The target is a (2Fe-2S)-binding protein from Terriglobia.

Target sequence: MPLVKVGSRSELPPGAMAGVTAGGSTLVLCHANGEVHALEGVCPHREGPLAHGALHGNWIVCPWHAWEFDCVTGANDYNPEIRLKKYAVTIQDDDIFVDLS

Starting nanobody, numbered sequentially along the chain: QVQLQESGGGLVQAGSSLRLACAATGSIFGIVETGWYRQAPGKQRGMVAIIKSDGSTDYADSVKGRFTISRDNAKNTVYLQMNSLKPEDTATYYCHALKVLREPDYIAELSYWGQGTQVTVSS

This is the structural model for those sequences.
């Protein structure tokens, strides 16, 4: 099954982020505007750990050099050609699942 | 769930000292790193100091030699001793804790933030 449990909704309140390593992938989860999003968790600039940064609205701010990514689209704020991979999220009860394919 | 409560901020003159405290409550087992971040108006939040569960520490270059992070495990409290404060240190200081959950299928790093405490350093 391509769906992998990656967390619990109760541990990811609105405005929160979490880093997840699952199936060899590094992800960041963010809870913004009532939705949970899953994206590539490593900043493409210098490989900063995005989950250790801040979430301002939809914007993930990398803790190392402050690059910003929209957690809804994955797009960088300065150059939208730079984009984090997004993963499909399924929530069942309290469990958060991600399609890692 | 982890709650972080900061205290110890204030308005001081340059050259003064302050000691910030961050008390952790709730499901605190599994916290592997606690630290202080700061954000001035119009700037991005940046790391100031971290202490890991093994006692190792790291500091931003701008505070090395002036700030010291420490932990009191009995009180689940992490301190930031800030000496020789400069106007440039003026910011809201946020406590951050990183908790690791190890599950059969994944490893999660959960970030928790305090509400922040203001430090203002006047010349």
């Amino acid at each position: 099954m391509p769906l992998v449990k990656v967390g619990s909704r109760s541990e990811l309140p609105p405005g929160a982020m979490a880093g997840v390593t699952a199936g060899g992938s590094t992800l960041v989860l963010c809870h913004a505007n009532g939705e949970v999003h899953a994206l590539e968790g490593v900043c493409p600039h210098r490989e900063g750990p995005l989950a250790h940064g801040a979430l301002h609205g939809n914007w993930i701010v990398c803790p190392w050099h402050a690059w910003e990514f929209d957690c809804v689209t994955g797009a960088n704020d300065y150059n939208p050609e730079i984009r984090l991979k997004k993963y499909a999220v399924t929530i069942q009860d309290d469990d958060i699942f991600v399609d890692l394919s | 769930q982890v709650q972080l409560q900061e205290s110890g901020g204030g308005l001081v003159q340059a050259g003064s000292s302050l000691r910030l405290a961050c008390a952790a409550t709730g499901s605190i087992f599994g916290i592997v790193e606690t630290g202080w971040y700061r954000q001035a108006p119009g700037k991005q939040r940046g790391m100031v100091a971290i202490i890991k569960s093994d006692g190792s520490t790291d500091y931003a270059d701008s505070v090395k030699g002036r700030f010291t992070i420490s932990r009191d495990n009995a009180k689940n409290t992490v301190y930031l001793q800030m000496n020789s404060l400069k106007p440039e240190d003026t910011a809201t200081y946020y406590c951050h804790a990183l908790k690791v959950l190890r599950e059969p299928d994944y490893i999660a790093e959960l970030s928790y933030w305090g509400q922040g405490t203001q430090v203002t350093v006047s010349s």

All structures and effects on binding are computed predictions, not measurements.

What does I107Y do in the binder's CDR3 loop? Predicted affinity rises, and this variant becomes the reference for further substitutions. The starting nanobody has no reliable placement on the target, whereas Y107 now forms a backbone hydrogen bond with target T21. That bond does not involve the tyrosine ring, so it leaves the side chain's advantage unexplained.

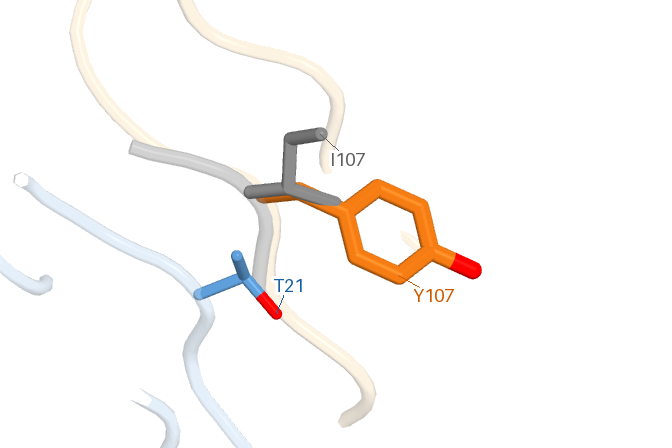
I107Y beside target T21, with the old side chain gray, the new one orange and the target blue. Here and below, any dashes link polar atoms that lie close in one sampled model; the description keeps to bonds found in a majority of the models.

How does the CDR3 pair E109L+Y112M fare? It is predicted to be strongly deleterious, and the reference stays. Binder E109 pairs with the target backbone at G19 and hydrogen bonds to H52, while binder Y112 hydrogen bonds to target E11 and rests against P13 and A16. The variant has no dependable pose. Losing polar groups may be responsible, but the two substitutions cannot be judged separately.

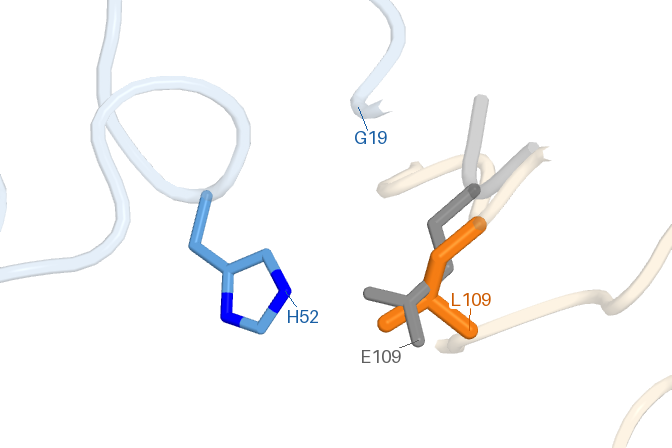
E109L with target G19 and H52.

What follows from Y106Q, also in CDR3? Predicted affinity falls sharply, so tyrosine stays. Its ring lies against target K5, V6, G7 and V20, and with glutamine the nanobody is no longer placed with confidence. A flexible amide is probably a poor substitute for a broad ring on this partly hydrophobic patch.

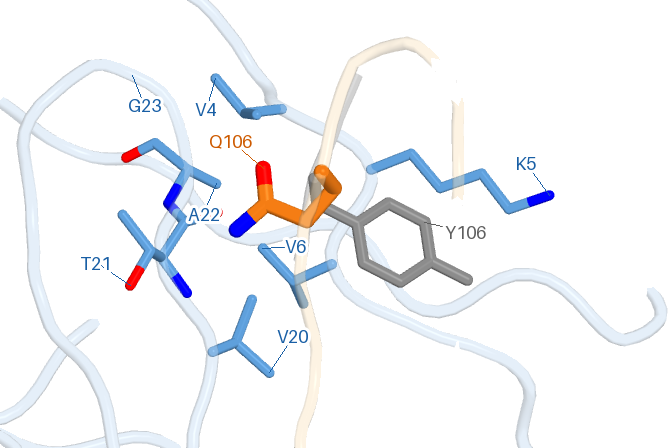
Y106Q on the reference pose, near target K5, V6, V20 and A22.

What about D105I+S111D in the same loop? The pair is predicted to be highly deleterious and is dropped. In the reference, binder D105 only grazes target A22, and binder S111 pairs with the backbone of target M17. No reliable complex emerges for the variant. Aspartate could make the same backbone bond, so these contacts do not explain the loss.

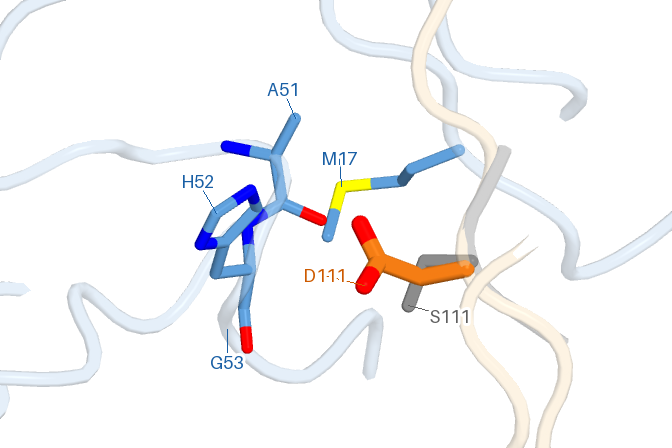
S111D on the reference pose, with target M17, A51, H52 and G53.

How does CDR3 respond to A108V? Predicted affinity falls steeply, leaving the reference unchanged. Alanine lightly brushes target G19 and V20, while the valine variant has no settled pose. Valine adds bulk and branching close to the backbone, but the contacts do not reveal why this design responds so strongly.

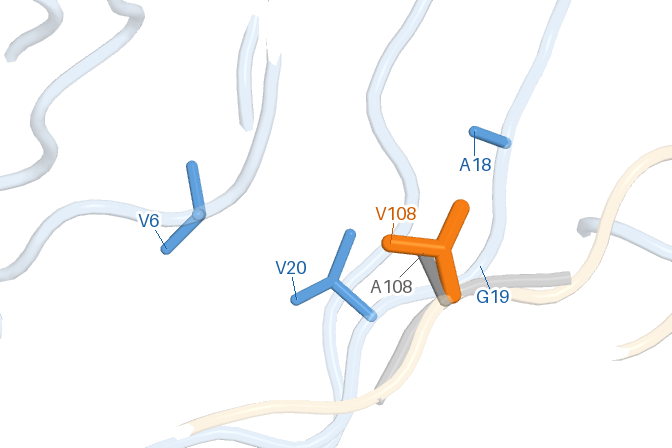
A108V among target V6, A18, G19 and V20.

What happens with Y106R? This substitution is predicted to be strongly deleterious and is not kept. Arginine replaces the ring covering target K5, V6, G7 and V20, and the binder's placement becomes uncertain. Positive charge near target K5 may hurt, though the similar result with neutral glutamine suggests that losing the ring is the shared problem.

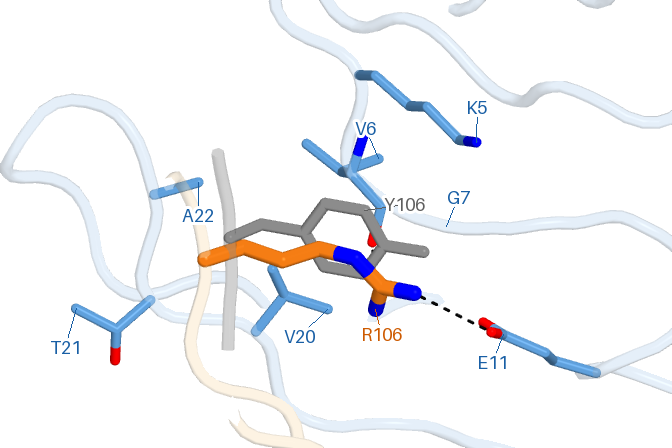
Y106R near target K5, V6, G7 and V20.

What is the effect of L110Y+S111N, further along CDR3? Predicted affinity rises, making this the new reference. Like leucine, Y110 lies against target E11 and A18, but it also reaches L12 and hydrogen bonds to the backbone of S8. Binder N111 keeps the backbone pairing with target M17 and adds a hydrogen bond to the backbone of A51.

Elsewhere, binder K99 and Y106 gain packing against target E11 and A22 respectively, while binder R45 loses its bond to target H56. Both new side chains seem to reach backbone groups that their predecessors could not bond to, and neither can be credited alone.

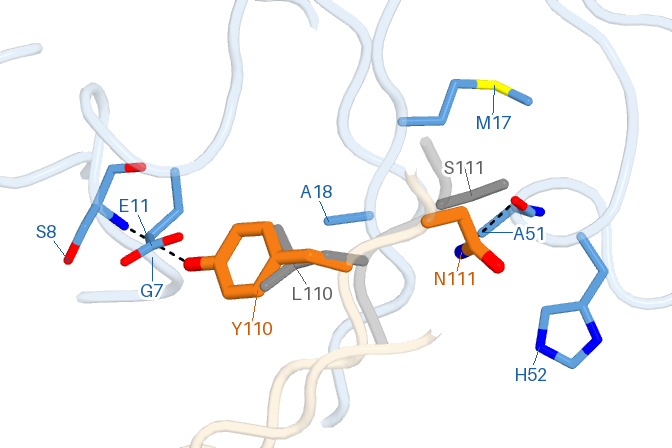
L110Y+S111N with target S8, E11, M17, A18 and A51.

Where does A108W take this reference? Predicted affinity falls a long way, and the variant is set aside. Alanine sits just within reach of target V6, G19 and V20, whereas tryptophan leaves no convincing pose. Its double ring is probably too large for a position so close to the target's strands.

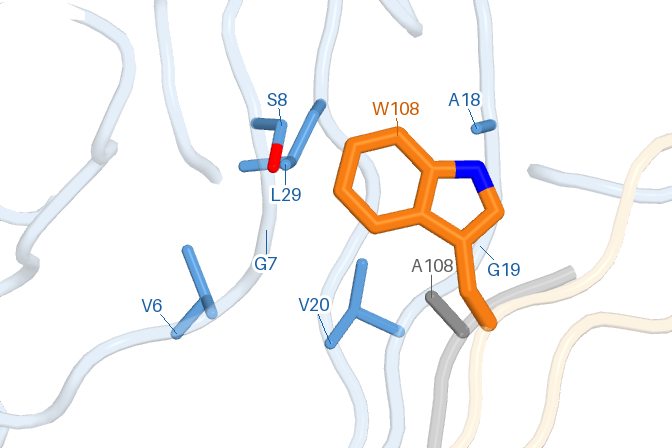
A108W among target V6, G19, V20 and L29.

What does Y110P change? It is predicted to be severely deleterious, so Y110 remains. The tyrosine bonds to target S8 and contacts E11, L12 and A18, but the proline variant cannot be placed reliably. Besides removing the ring and hydroxyl, proline may distort the stretch between binder residues 109 and 111, which both pair with the target backbone.

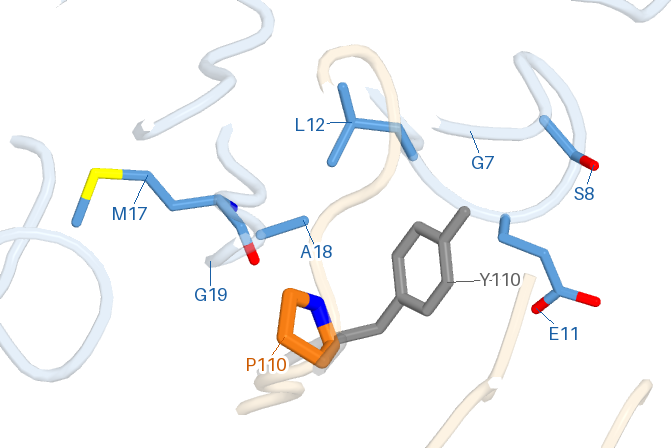
Y110P on the reference pose, near target S8, E11, L12 and A18.

How does S27H+Y112N, spanning CDR1 and CDR3, compare? Predicted affinity falls, and the reference stands. Binder S27 only skims target E11, whereas binder Y112 hydrogen bonds to both the side chain and backbone of E11 and lies against target P13. Neither replacement holds a steady contact, and binder Q1 loses its backbone bond with target S10. The tyrosine looks like the greater loss, although this pair cannot establish that.

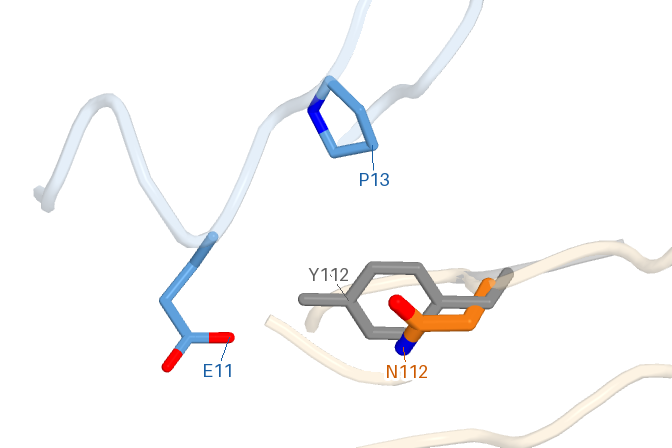
Y112N beside target E11 and P13.

What does A108V do on the current reference? Predicted affinity rises sharply, and the substitution is carried forward. Alanine's marginal contacts with target V6, G19 and V20 give way to valine packed against V20. Binder Q1 and S27 gain hydrogen bonds to target E11, while binder Y106 loses its packing with target G7, V20 and A22.

The same substitution is predicted to be strongly deleterious without L110Y+S111N. That pair may hold the loop where valine can make a useful hydrophobic contact. A substitution rejected in one background can therefore deserve another test once its neighbors change.

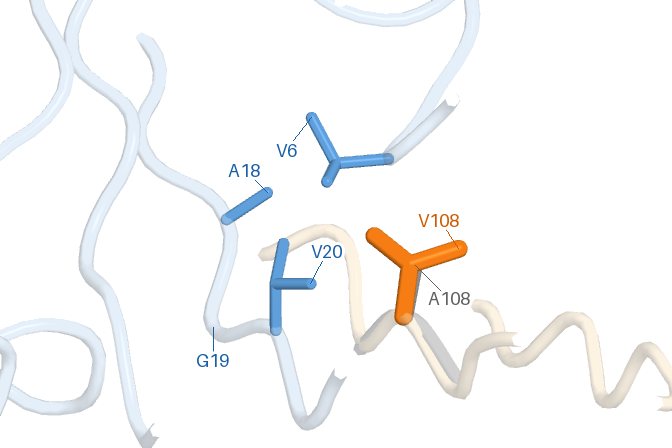
A108V with target V6, A18, G19 and V20.

What comes of Y106E+Y107V? A large fall in predicted affinity rules out the pair. In the reference, binder Y106 rests on target K5 and V6, and binder Y107 pairs with the backbone of target T21. The variant lacks a trustworthy pose. Glutamate might seem suited to a nearby lysine, but the glutamine and arginine results suggest that removing the ring at 106 is again costly.

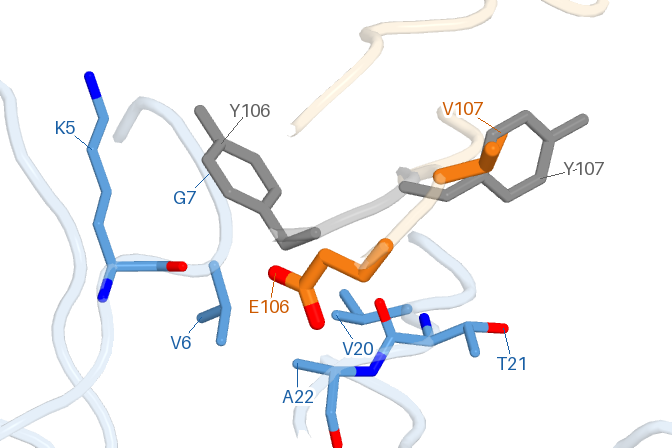
Y106E+Y107V on the reference pose, near target K5, V6 and T21.

How does V108N+N111W turn out? It is predicted to be strongly deleterious and is discarded. Binder position 108 trades hydrophobic packing with target V20 for a hydrogen bond to the backbone of V6. Binder W111 keeps its pairing with target M17 and leans on H52, but gives up the bond to A51.

Binder S27 also loses its bond to target E11, while binder L101, Y106 and Y107 gain packing. The new contacts apparently do not make up for those they displace.

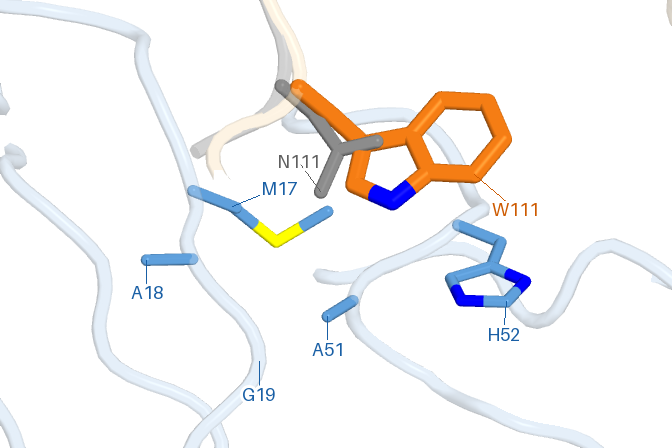
N111W with target M17, A51 and H52.

What about S27Y+E109K? Predicted affinity falls, so neither substitution is adopted. Binder Y27 merely brushes target E11, to which serine hydrogen bonds. Binder K109 preserves the backbone pairing with target G19 but loses glutamate's bond to H52. Binder Y37 now contacts that histidine, while binder Q1 loses its bonds to target S10 and E11. The lost polar contacts plausibly explain the decline, with either substitution a possible cause.

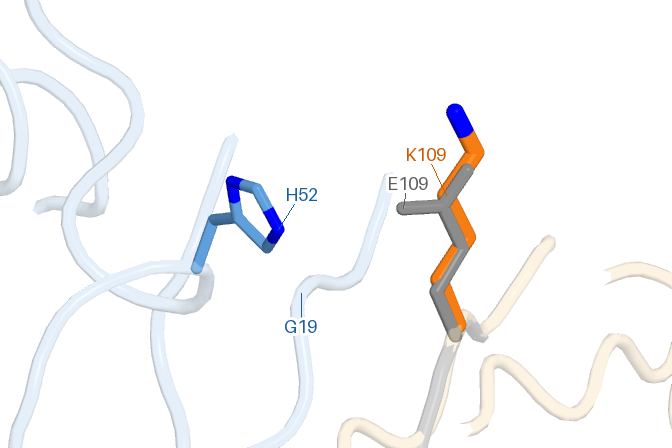
E109K beside target G19 and H52.

What is the result of S27N+V108L? The pair is predicted to be highly deleterious, and the reference holds. Binder N27 still hydrogen bonds to target E11, and binder L108 contacts target V6 as well as V20. Binder Y106 and Y110 gain packing too, but binder Q44 loses its packing with target A66, as does binder K99 with target E11. The local contacts offer no clear explanation, though the longer leucine may shift how the nanobody sits.

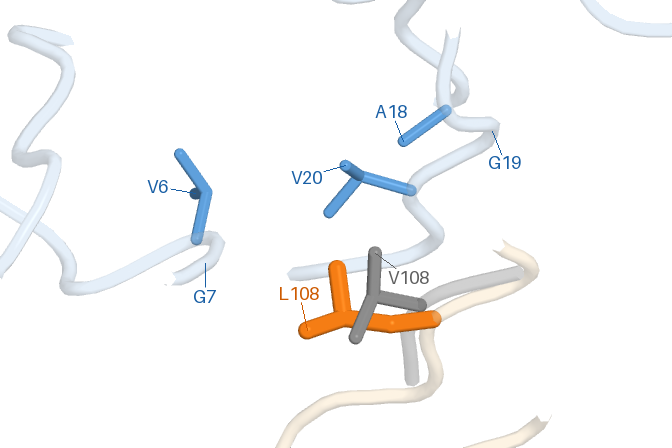
V108L among target V6, A18, G19 and V20.

How does the CDR3 pair L101I+Y107V fare? It is predicted to be beneficial and becomes the reference. Binder position 101 has no persistent target contact with either side chain, and V107 retains the backbone bond to target T21. Binder Q1 loses its backbone bond with target S10, and binder Y112 its packing with target P13, so the contacts do not account for the gain.

Both new residues are beta-branched and may favor an extended loop conformation. The tolerance of valine here also points to Y106E as the likelier problem in Y106E+Y107V.

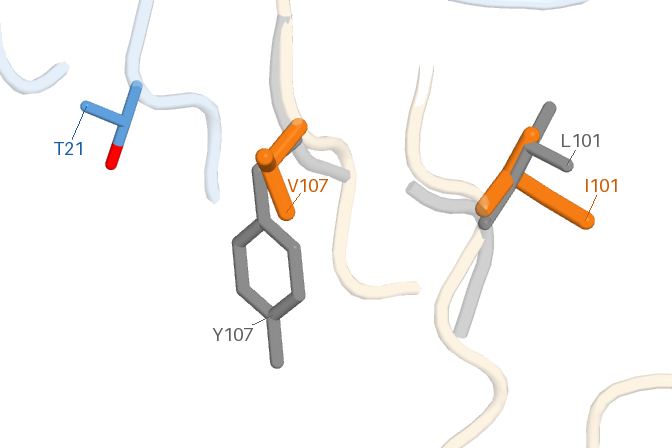
L101I+Y107V with target T21.

This last variant is the best overall, with predicted affinity far above that of the start and a confidently modelled interface. Its net substitutions are L101I+I107V+A108V+L110Y+S111N.

Final sequence: QVQLQESGGGLVQAGSSLRLACAATGSIFGIVETGWYRQAPGKQRGMVAIIKSDGSTDYADSVKGRFTISRDNAKNTVYLQMNSLKPEDTATYYCHALKVIREPDYVVEYNYWGQGTQVTVSS

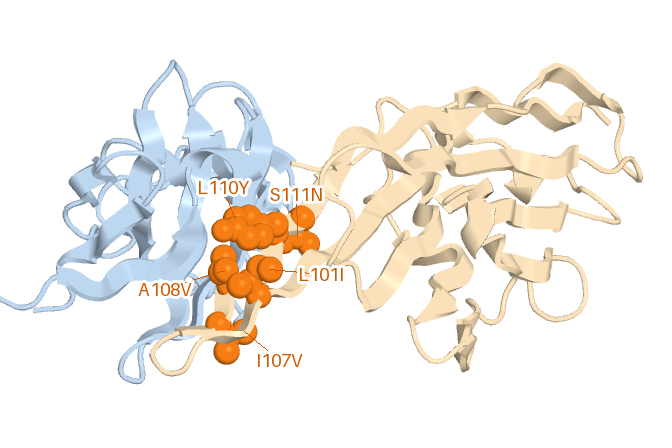
The final complex, with the target pale blue, the binder pale orange and side chains that differ from the start as orange spheres.

For this target, the predictions favor a CDR3 that runs alongside an exposed strand, with binder positions 107, 109 and 111 pairing with the backbone of target T21, G19 and M17. Between these, they favor a compact hydrophobic valine at 108 against target V20, provided Y110 and N111 are present. Those residues offer polar ends to the target backbone at S8 and A51, and Y110 also covers target E11 and A18. Binder position 106 prefers tyrosine against target K5, V6 and A22, whereas 107 needs no ring. Glutamate remains the choice at 109, although its bond to target H52 is absent from the final model.

Target E11 is the other focus, drawing hydrogen bonds from binder Q1, S27 and Y112 and a salt bridge from K99. Binder framework residues Q44 and R45 add bonds to the target backbone at P63 and G53.

The predictions disfavor flexible polar or charged replacements for Y106, tryptophan at 108 and proline at 110. Leucine or asparagine at 108, aspartate or tryptophan at 111, and replacements for S27, E109 or Y112 also look unfavorable, though that evidence comes only from paired substitutions.